# Side-chain substitutions in a minibinder against RimM

The target is ribosome maturation factor RimM from Spiroplasma.

Target sequence: MLNNLKKIGKIVATHGLKGELKFKLEDNLVLIEDIQNEQLFLENTSKNLDVFEIKRSYFLNKKHIIGFEEINTIDQAQKLVNNIVYVRKDCKFIEEEFSYVGFECFYKDNFYGKVIEEMFNGAHDLIKVENNDKEIWIPCVDFYVEKIEEENKKLYLKEVEVLN

Starting minibinder sequence: MKFSLLPATPTPNPDGSLTVRVKIEGEEVSVLLEPEDVKERRVEFNVKLKDGRVAVLRVKMMPLNRVRVRVGEPQKLPD

Backbone model:
């Protein structure tokens, strides 16, 4: 069953008294269609999966609120907090968000490495570039980035010799 | 029903907020992301068009002061 499912987020809190829940989507994913009447699979701490049908989905105060057909009271909803949310891998309402992972990096027209990871450290966005046995985190800022060819998945770097 | 990627123009403000301008069906819409929204790296909210329809905007912060903005098809509010 889990082989046909993918994780898309987590139930983070209850909302109101009538069984609604706050849902947090994984940072690398984006919803591209309305999910009302779609099914979600929720995994509890005992690793049991249950399926729920979305009755309502809306945004309030910049939080995603979901109501399920099966859940109508806050007591029922509280049991789902911290559950991991999955959908079928073949669903059409979710995509991966744009990422620099997989881009090839060049410095002075020479291949420098491939982006294998991204992160935000609270101040800067960083890319982790791998070449052979070496990995280096590079701040994705104007000082180190000359240009980006998104169509070709290429990053052109500058000043990176100081990073070794 | 479906969400479409839009070109967006971000403008950082001195207080750490971010103004994002997009065009939805030809109408320019400007939204303000508070500094705490910018730190969340992703925010979703409703915008109201001049004709009264409402659309959901989804804004993702990207490196190099860029944003990716998706908009759901504008919907007429229930009476």
């Amino acid at each position: 069953m889990l082989n046909n499912l993918k994780k898309i987020g987590k139930i983070v809190a209850t909302h109101g008294l009538k069984g609604e829940l706050k849902f947090k989507l994984e940072d690398n994913l984006v919803l591209i269609e309305d999910i009302q009447n779609e099914q979600l699979f929720l995994e509890n701490t005992s690793k049991n999966l249950d399926v729920f049908e979305i009755k309502r989905s809306y945004f309030l105060n910049k939080k995603h609120i979901i109501g399920f057909e099966e859940i109508n009271t806050i007591d029922q909803a509280q049991k789902l907090v911290n559950n991991i949310v999955y959908v079928r891998k073949d669903c059409k309402f979710i995509e991966e968000e744009f990422s620099y992972v997989g881009f090839e990096c060049f410095y002075k027209d020479n291949f420098y490495g491939k982006v294998i990871e991204e992160m935000f450290n609270g101040a800067h966005d960083l890319i982790k570039v791998e070449n052979n046995d070496k990995e280096i985190w590079i701040p994705c800022v104007d000082f180190y980035v000359e240009k980006i060819e998104e169509e070709n998945k290429k990053l052109y770097l500058k000043e990176v010799e100081v990073l070794n | 029903m479906k969400f479409s990627l839009l070109p967006a123009t971000p403008t950082p403000n001195p207080d750490g907020s971010l103004t994002v301008r997009v065009k939805i069906e030809g109408e320019e819409v400007s939204v303000l992301l508070e500094p705490e929204d910018v730190k969340e790296r992703r925010v979703e909210f409703n915008v109201k068009l001049k004709d009264g329809r409402v659309a959901v905007l989804r804004v993702k912060m990207m490196p190099l002061n860029r944003v990716r903005v998706r908009v759901g098809e504008p919907q007429k509010l229930p009476d």

All structures and outcomes described here come from computational predictions assessed at the interface, not from measurements.

1. The first mutant carries R41M, in a binder loop where arginine rests against target F120 and forms a salt bridge with target D125. The change seems to hurt predicted binding severely, so the starting design remains the template, the best design so far on which each mutant is built. Methionine cannot be placed reliably against the target. It offers a long side chain without a charge, which suggests that nonpolar contact alone is insufficient here.

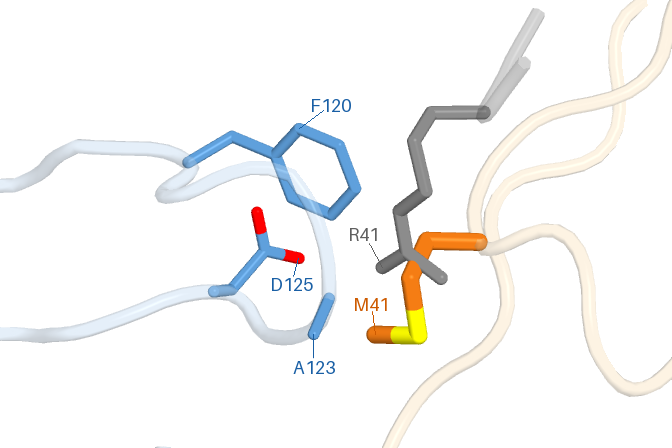
R41M beside target F120, A123 and D125, with the old side chain in gray, the new one in orange and target residues in blue. Throughout, dashed lines are the polar contacts of just the one model drawn; the discussion ignores those that don't recur across predictions.

2. R41G removes the same binder side chain altogether, including the groups that meet target F120 and D125. The predicted affinity trails that of the template, which is kept. The bound arrangement is again uncertain. Loss of the charge pair is a likely cause, and glycine may also make the loop more flexible.

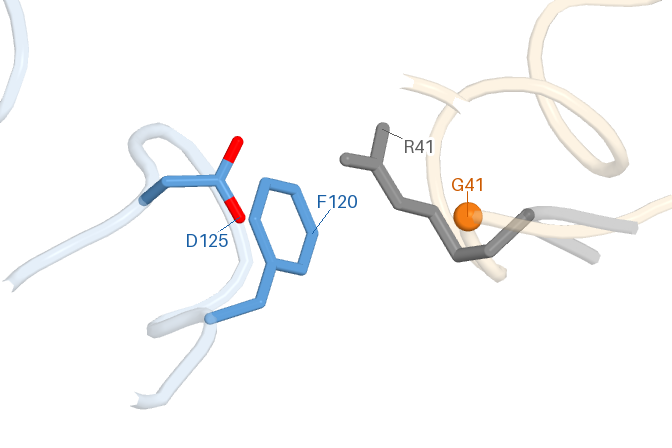
R41G shown with target F120 and D125.

3. E44F replaces a glutamate on binder strand 5 that lies against target F59. The sequence containing it is predicted to bind far more tightly and becomes the template. F44 packs against target F59, K62 and K63, and its backbone hydrogen-bonds to that of K62. Elsewhere, binder F3 reaches target F59, while binder R70 loses its salt bridge with target E97. An aromatic ring probably suits this surface, formed by a phenyl group and the hydrocarbon stems of lysines, better than a carboxylate that is costly to remove from water.

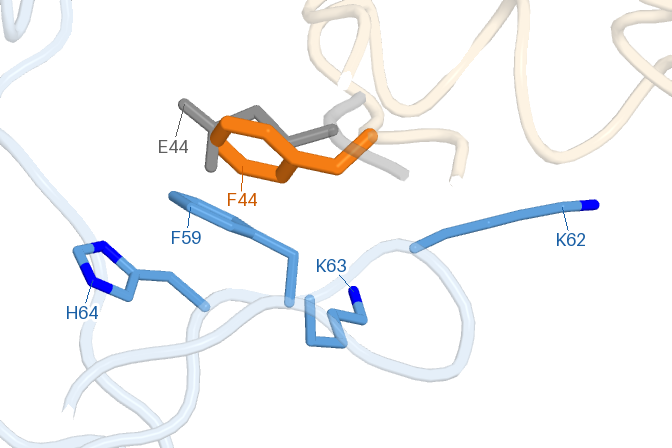
E44F shown with target F59, K62, K63 and H64.

4. N46E alters a strand 5 asparagine that hydrogen-bonds to the backbone of target F59. With this substitution, affinity is expected to decrease, and the template stands. The glutamate only grazes F59, and the hydrogen bond is gone. Asparagine can donate a hydrogen bond to a backbone carbonyl, whereas the longer, charged glutamate cannot, which may explain the difference.

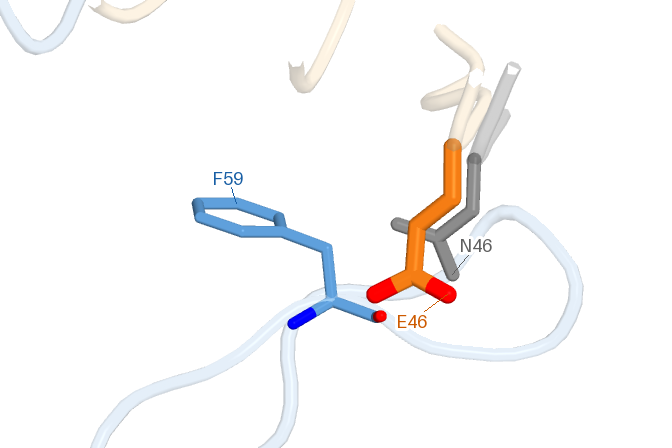
N46E shown with target F59.

5. F44I puts a branched aliphatic residue in place of the ring that contacts target F59, K62 and K63. The mutant's modelled grip on the target loosens, so F44 is retained. Isoleucine still touches F59 and K62 but lacks the K63 contact and the backbone hydrogen bond to K62. Binder M62 gains contact with target Y100, while binder R58 leaves target V30 and E97. Hydrophobicity alone appears insufficient at position 44, where the reach and flat shape of a ring probably matter.

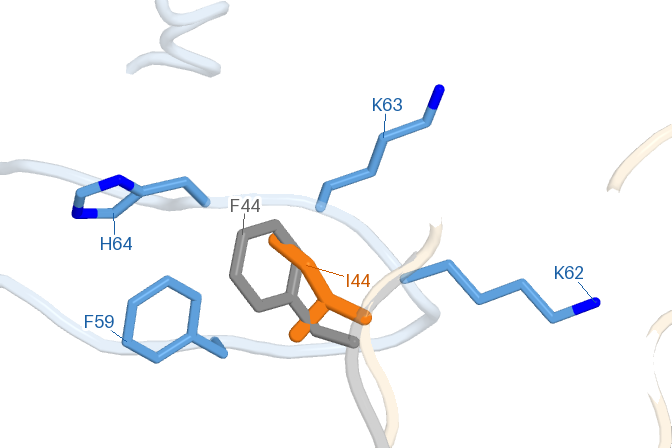
F44I shown with target F59, K62, K63 and H64.

6. R70H changes a residue on binder strand 7 that leans on target V30. Introducing it leaves predicted affinity essentially unchanged, and it is not carried forward. Histidine preserves the V30 contact, while binder R42 exchanges a hydrogen bond to the backbone of target D27 for a salt bridge with that residue. Because R70 makes no salt bridge in this template, there may be little to lose with its charge.

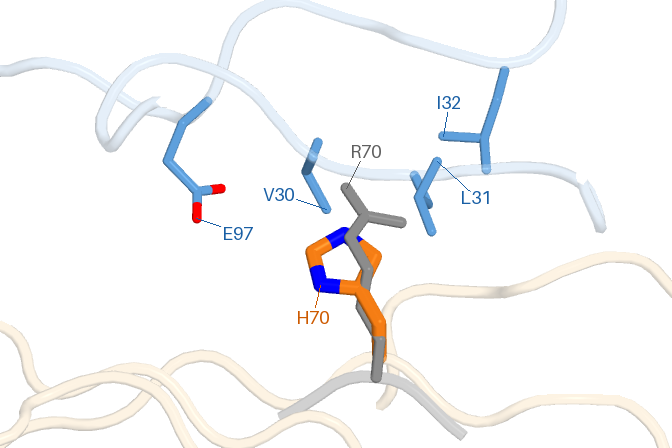
R70H shown with target V30, L31, I32 and E97.

7. D37L replaces an aspartate in binder helix 1 that both touches target K62 and pairs with its charge. The change seems to hurt predicted binding, and the template keeps D37. Leucine still contacts K62 but cannot form the salt bridge. Binder F44 also loses its backbone bond to target K62 and its contact with K63, and binder L64 parts from target C140. New contacts from binder M62 to target Y100 and from binder R70 to target E95 do not compensate. The aspartate may help hold K62 where the binder's strand 5 can engage it.

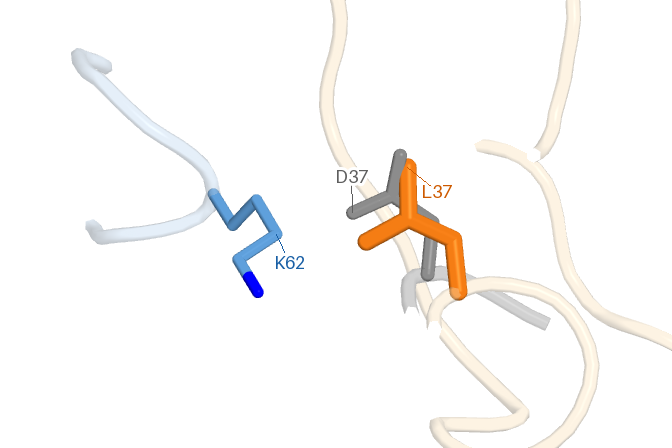
D37L shown with target K62.

8. M62I introduces branching on binder strand 6, where methionine sits against target F98. The computed affinity roughly equals that of the template, which stays in place. Isoleucine contacts both F98 and Y100 of the target, and Y100 also gains a hydrogen bond from the backbone of binder P63 and packing from binder L64. These added contacts bring no clear benefit, for reasons the structure does not reveal.

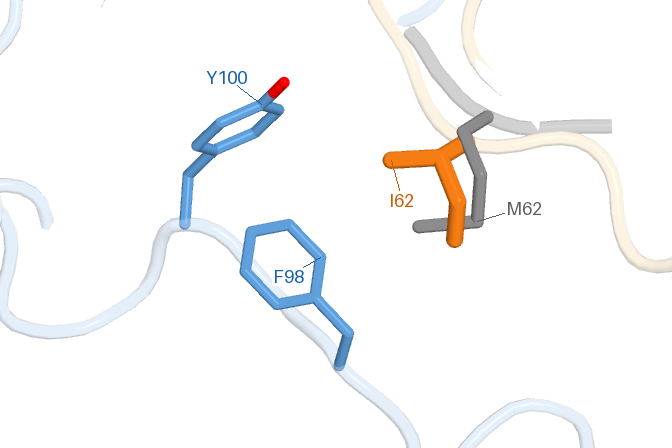
M62I shown with target F98 and Y100.

9. M62V shortens the same binder side chain next to target F98. The sequence containing it is predicted to bind about as tightly as the template, so methionine remains. Valine maintains the F98 contact, binder L64 reaches target Y100, and binder R68 forms a salt bridge with target E150. Position 62 seems to accept nonpolar side chains of several shapes, all of which reach F98.

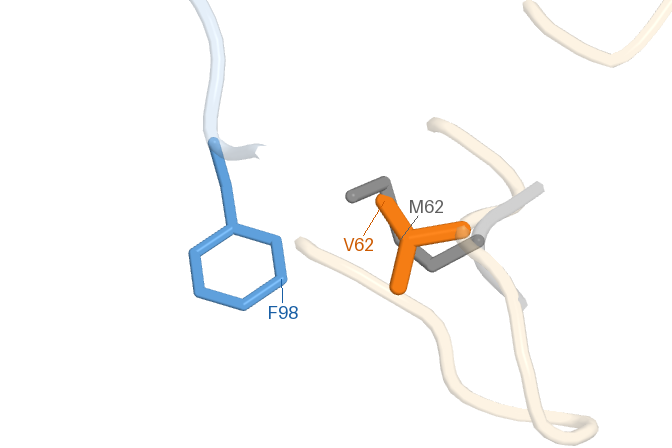
M62V shown with target F98.

10. V38I enlarges a residue in binder helix 1 that has no consistent contact with the target. With this substitution, affinity is expected to increase, and the mutant becomes the template, now carrying E44F and V38I. Isoleucine makes no lasting target contact either, so the contacts do not explain the gain. The extra carbon might improve packing within the binder and steady its neighbour D37.

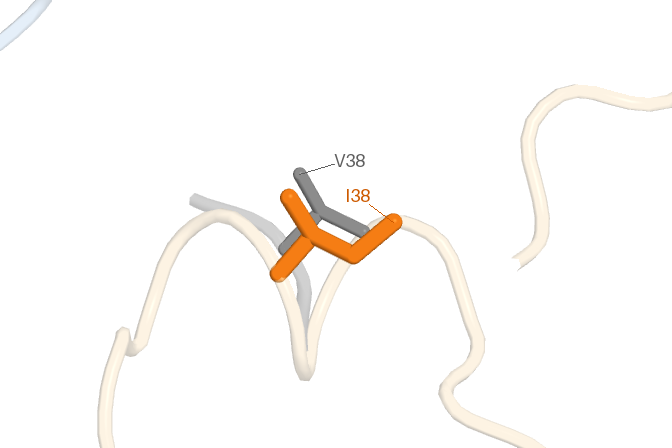
V38I in the binder, with no target residue near enough to be drawn.

11. R58Q replaces a strand 6 arginine that, in the current template, lies against target V30 and forms a salt bridge with target E97. The modelled grip tightens, and R58Q joins the template. Glutamine packs against target L31 and hydrogen-bonds to its backbone. Target E97 is taken up by binder K60 through packing and by binder R70 through a salt bridge, although binder R42 loses a hydrogen bond to the backbone of target L25. The shorter, neutral amide plausibly fits the target strand well while leaving E97 to other basic residues nearby.

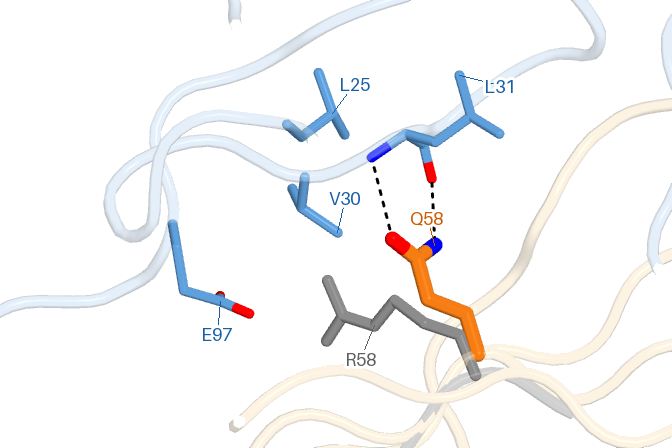
R58Q shown with target L25, V30, L31 and E97.

12. F3W enlarges a residue on binder strand 1 that contacts target L31, I32, E33 and F59 and shares a backbone hydrogen bond with I32. Introducing it leaves predicted affinity about the same, and the template is unchanged. Tryptophan keeps the backbone bond and adds a hydrogen bond to target D34, but no longer touches L31. The polar gain and the packing loss may offset each other.

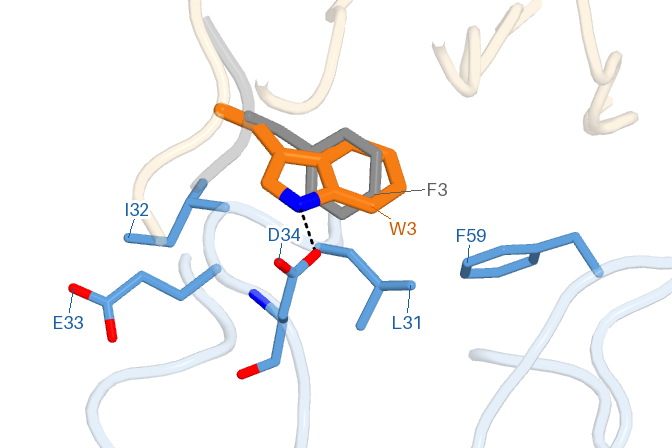
F3W shown with target L31, I32, E33, D34 and F59.

13. F44Y adds a hydroxyl to the binder ring that now contacts target F59, K62, K63 and H64. The change seems to do little to predicted binding, so phenylalanine stays. Tyrosine reproduces these contacts and the backbone bond to K62. Binder K60 shifts its packing from target E97 to D27, and binder Q58 ceases to pack against target L31. Taken with the results for glutamate and isoleucine, this points to the aromatic ring as the useful feature.

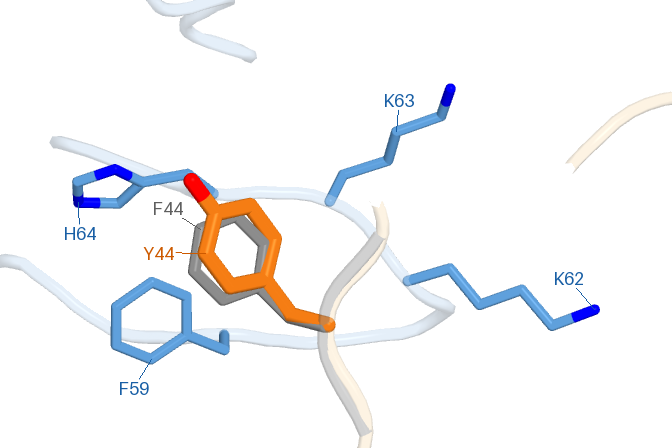
F44Y shown with target F59, K62, K63 and H64.

14. F3Y adds a hydroxyl to the strand 1 ring lying among target L31, I32, E33 and F59. The computed affinity is on a par with that of the template, which keeps F3. Tyrosine retains the backbone bond to target I32 and gains a hydrogen bond to target D34, but loses contact with F59. As with tryptophan, reaching D34 appears to come at the price of some nonpolar packing.

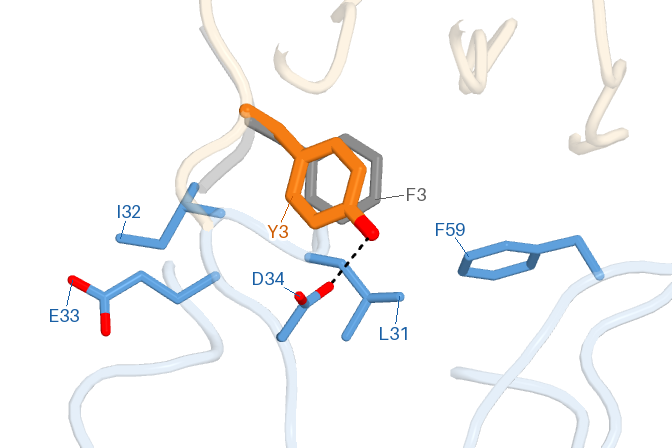
F3Y shown with target L31, I32, E33, D34 and F59.

15. R41S places a small polar residue in the binder loop, where arginine now forms salt bridges with target D27 and D125 and rests on target F120. The sequence containing it is predicted to bind more loosely and is set aside. Serine touches and hydrogen-bonds to D27 but reaches neither D125 nor F120. The binder sits differently, with its L5 meeting target F120 and its P7 meeting target F120 and G122. Binder E40 loses its salt bridges with target K24 and K63, and binder M62 leaves target E97. A short hydrogen-bonding group apparently cannot replace a long cation spanning the acidic residues.

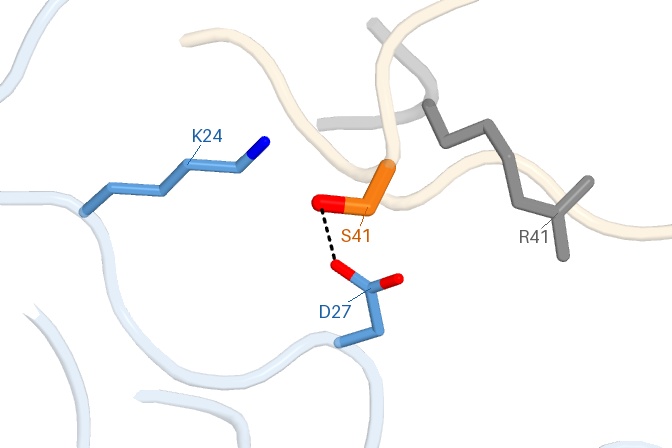
R41S shown with target K24 and D27, with the old binder superimposed on the new pose.

16. R41V substitutes a compact hydrophobic residue for the arginine that engages target D27, F120 and D125. In this case affinity is expected to decrease, and the template retains R41. Valine touches only D27, whose charge it cannot complement. Methionine, glycine, serine and valine all fall short, suggesting that the position depends on positive charge, probably together with reach.

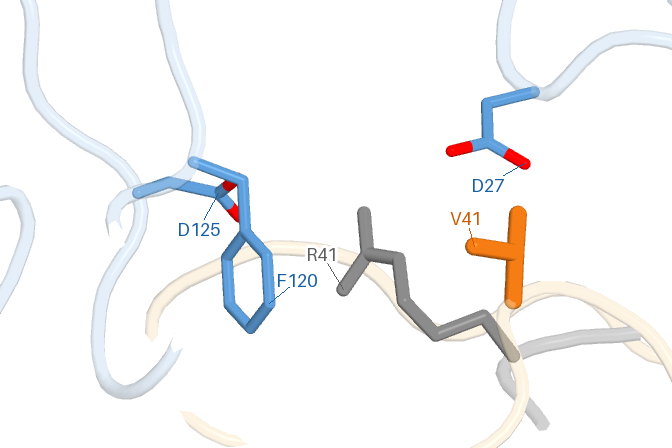
R41V shown with target D27, F120 and D125.

17. P63Y replaces a strand 6 proline nestled against target Y100, D125 and C140. The mutant's modelled grip loosens, and proline is kept. Tyrosine contacts only Y100. The adjacent binder L64 loses target V141 and V145, and binder R66 loses its hydrogen bond to target Y100. The compact, rigid proline probably both fits this site and directs L64 into its hydrophobic patch.

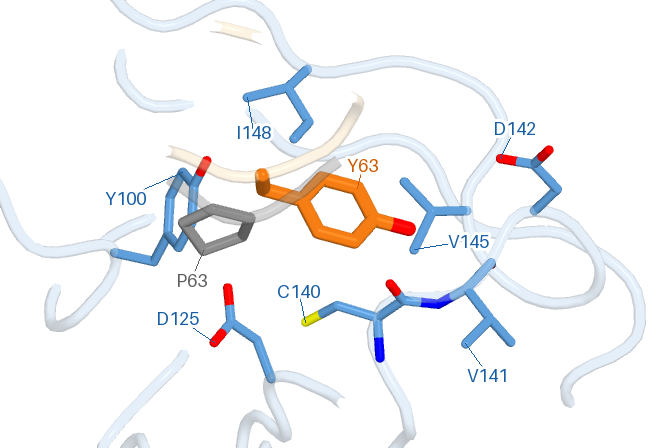
P63Y shown with target Y100, D125, C140, V141, D142, V145 and I148.

The best design overall is the template established by mutant 11, carrying V38I, E44F and R58Q. It is predicted to bind far better than the starting design, and its interface is modelled with confidence.

Final sequence: MKFSLLPATPTPNPDGSLTVRVKIEGEEVSVLLEPEDIKERRVFFNVKLKDGRVAVLQVKMMPLNRVRVRVGEPQKLPD

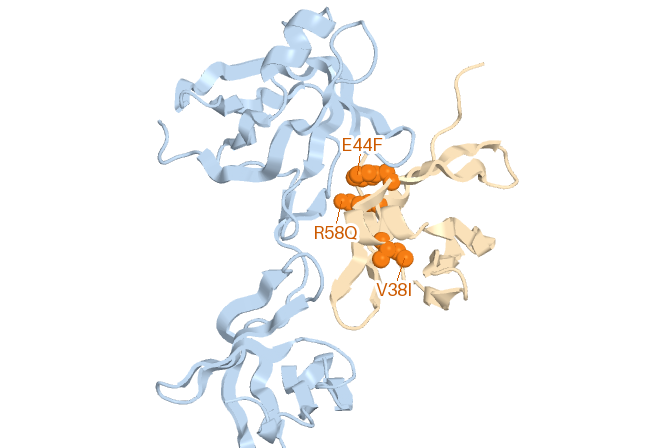
The whole final complex, with the target in pale blue, the binder in pale orange and the side chains from V38I, E44F and R58Q as orange spheres.

Against RimM, the predictions favor an aromatic residue, phenylalanine or tyrosine, at binder position 44 to cover target F59 and K62 to H64, and an arginine at position 41 to span target D27, F120 and D125. They also favor aspartate at binder position 37 opposite target K62, and neutral amides facing the target backbone, with asparagine at 46 for target F59 and glutamine at 58 for target L31. Proline is preferred at binder position 63, beside the leucine that meets target C140, V141, V145 and I148. Isoleucine is preferred to valine at 38, although it has no steady contact with the target.

Other binder positions allow more freedom: 3 accepts phenylalanine, tyrosine or tryptophan, 62 accepts methionine, isoleucine or valine, and 70 accepts histidine, at least in a template where its arginine has no salt bridge. The predictions argue against removing the charges at 37 and 41, placing glutamate at 44 or 46, exchanging the ring at 44 for a branched aliphatic side chain, and putting a bulky aromatic residue at 63.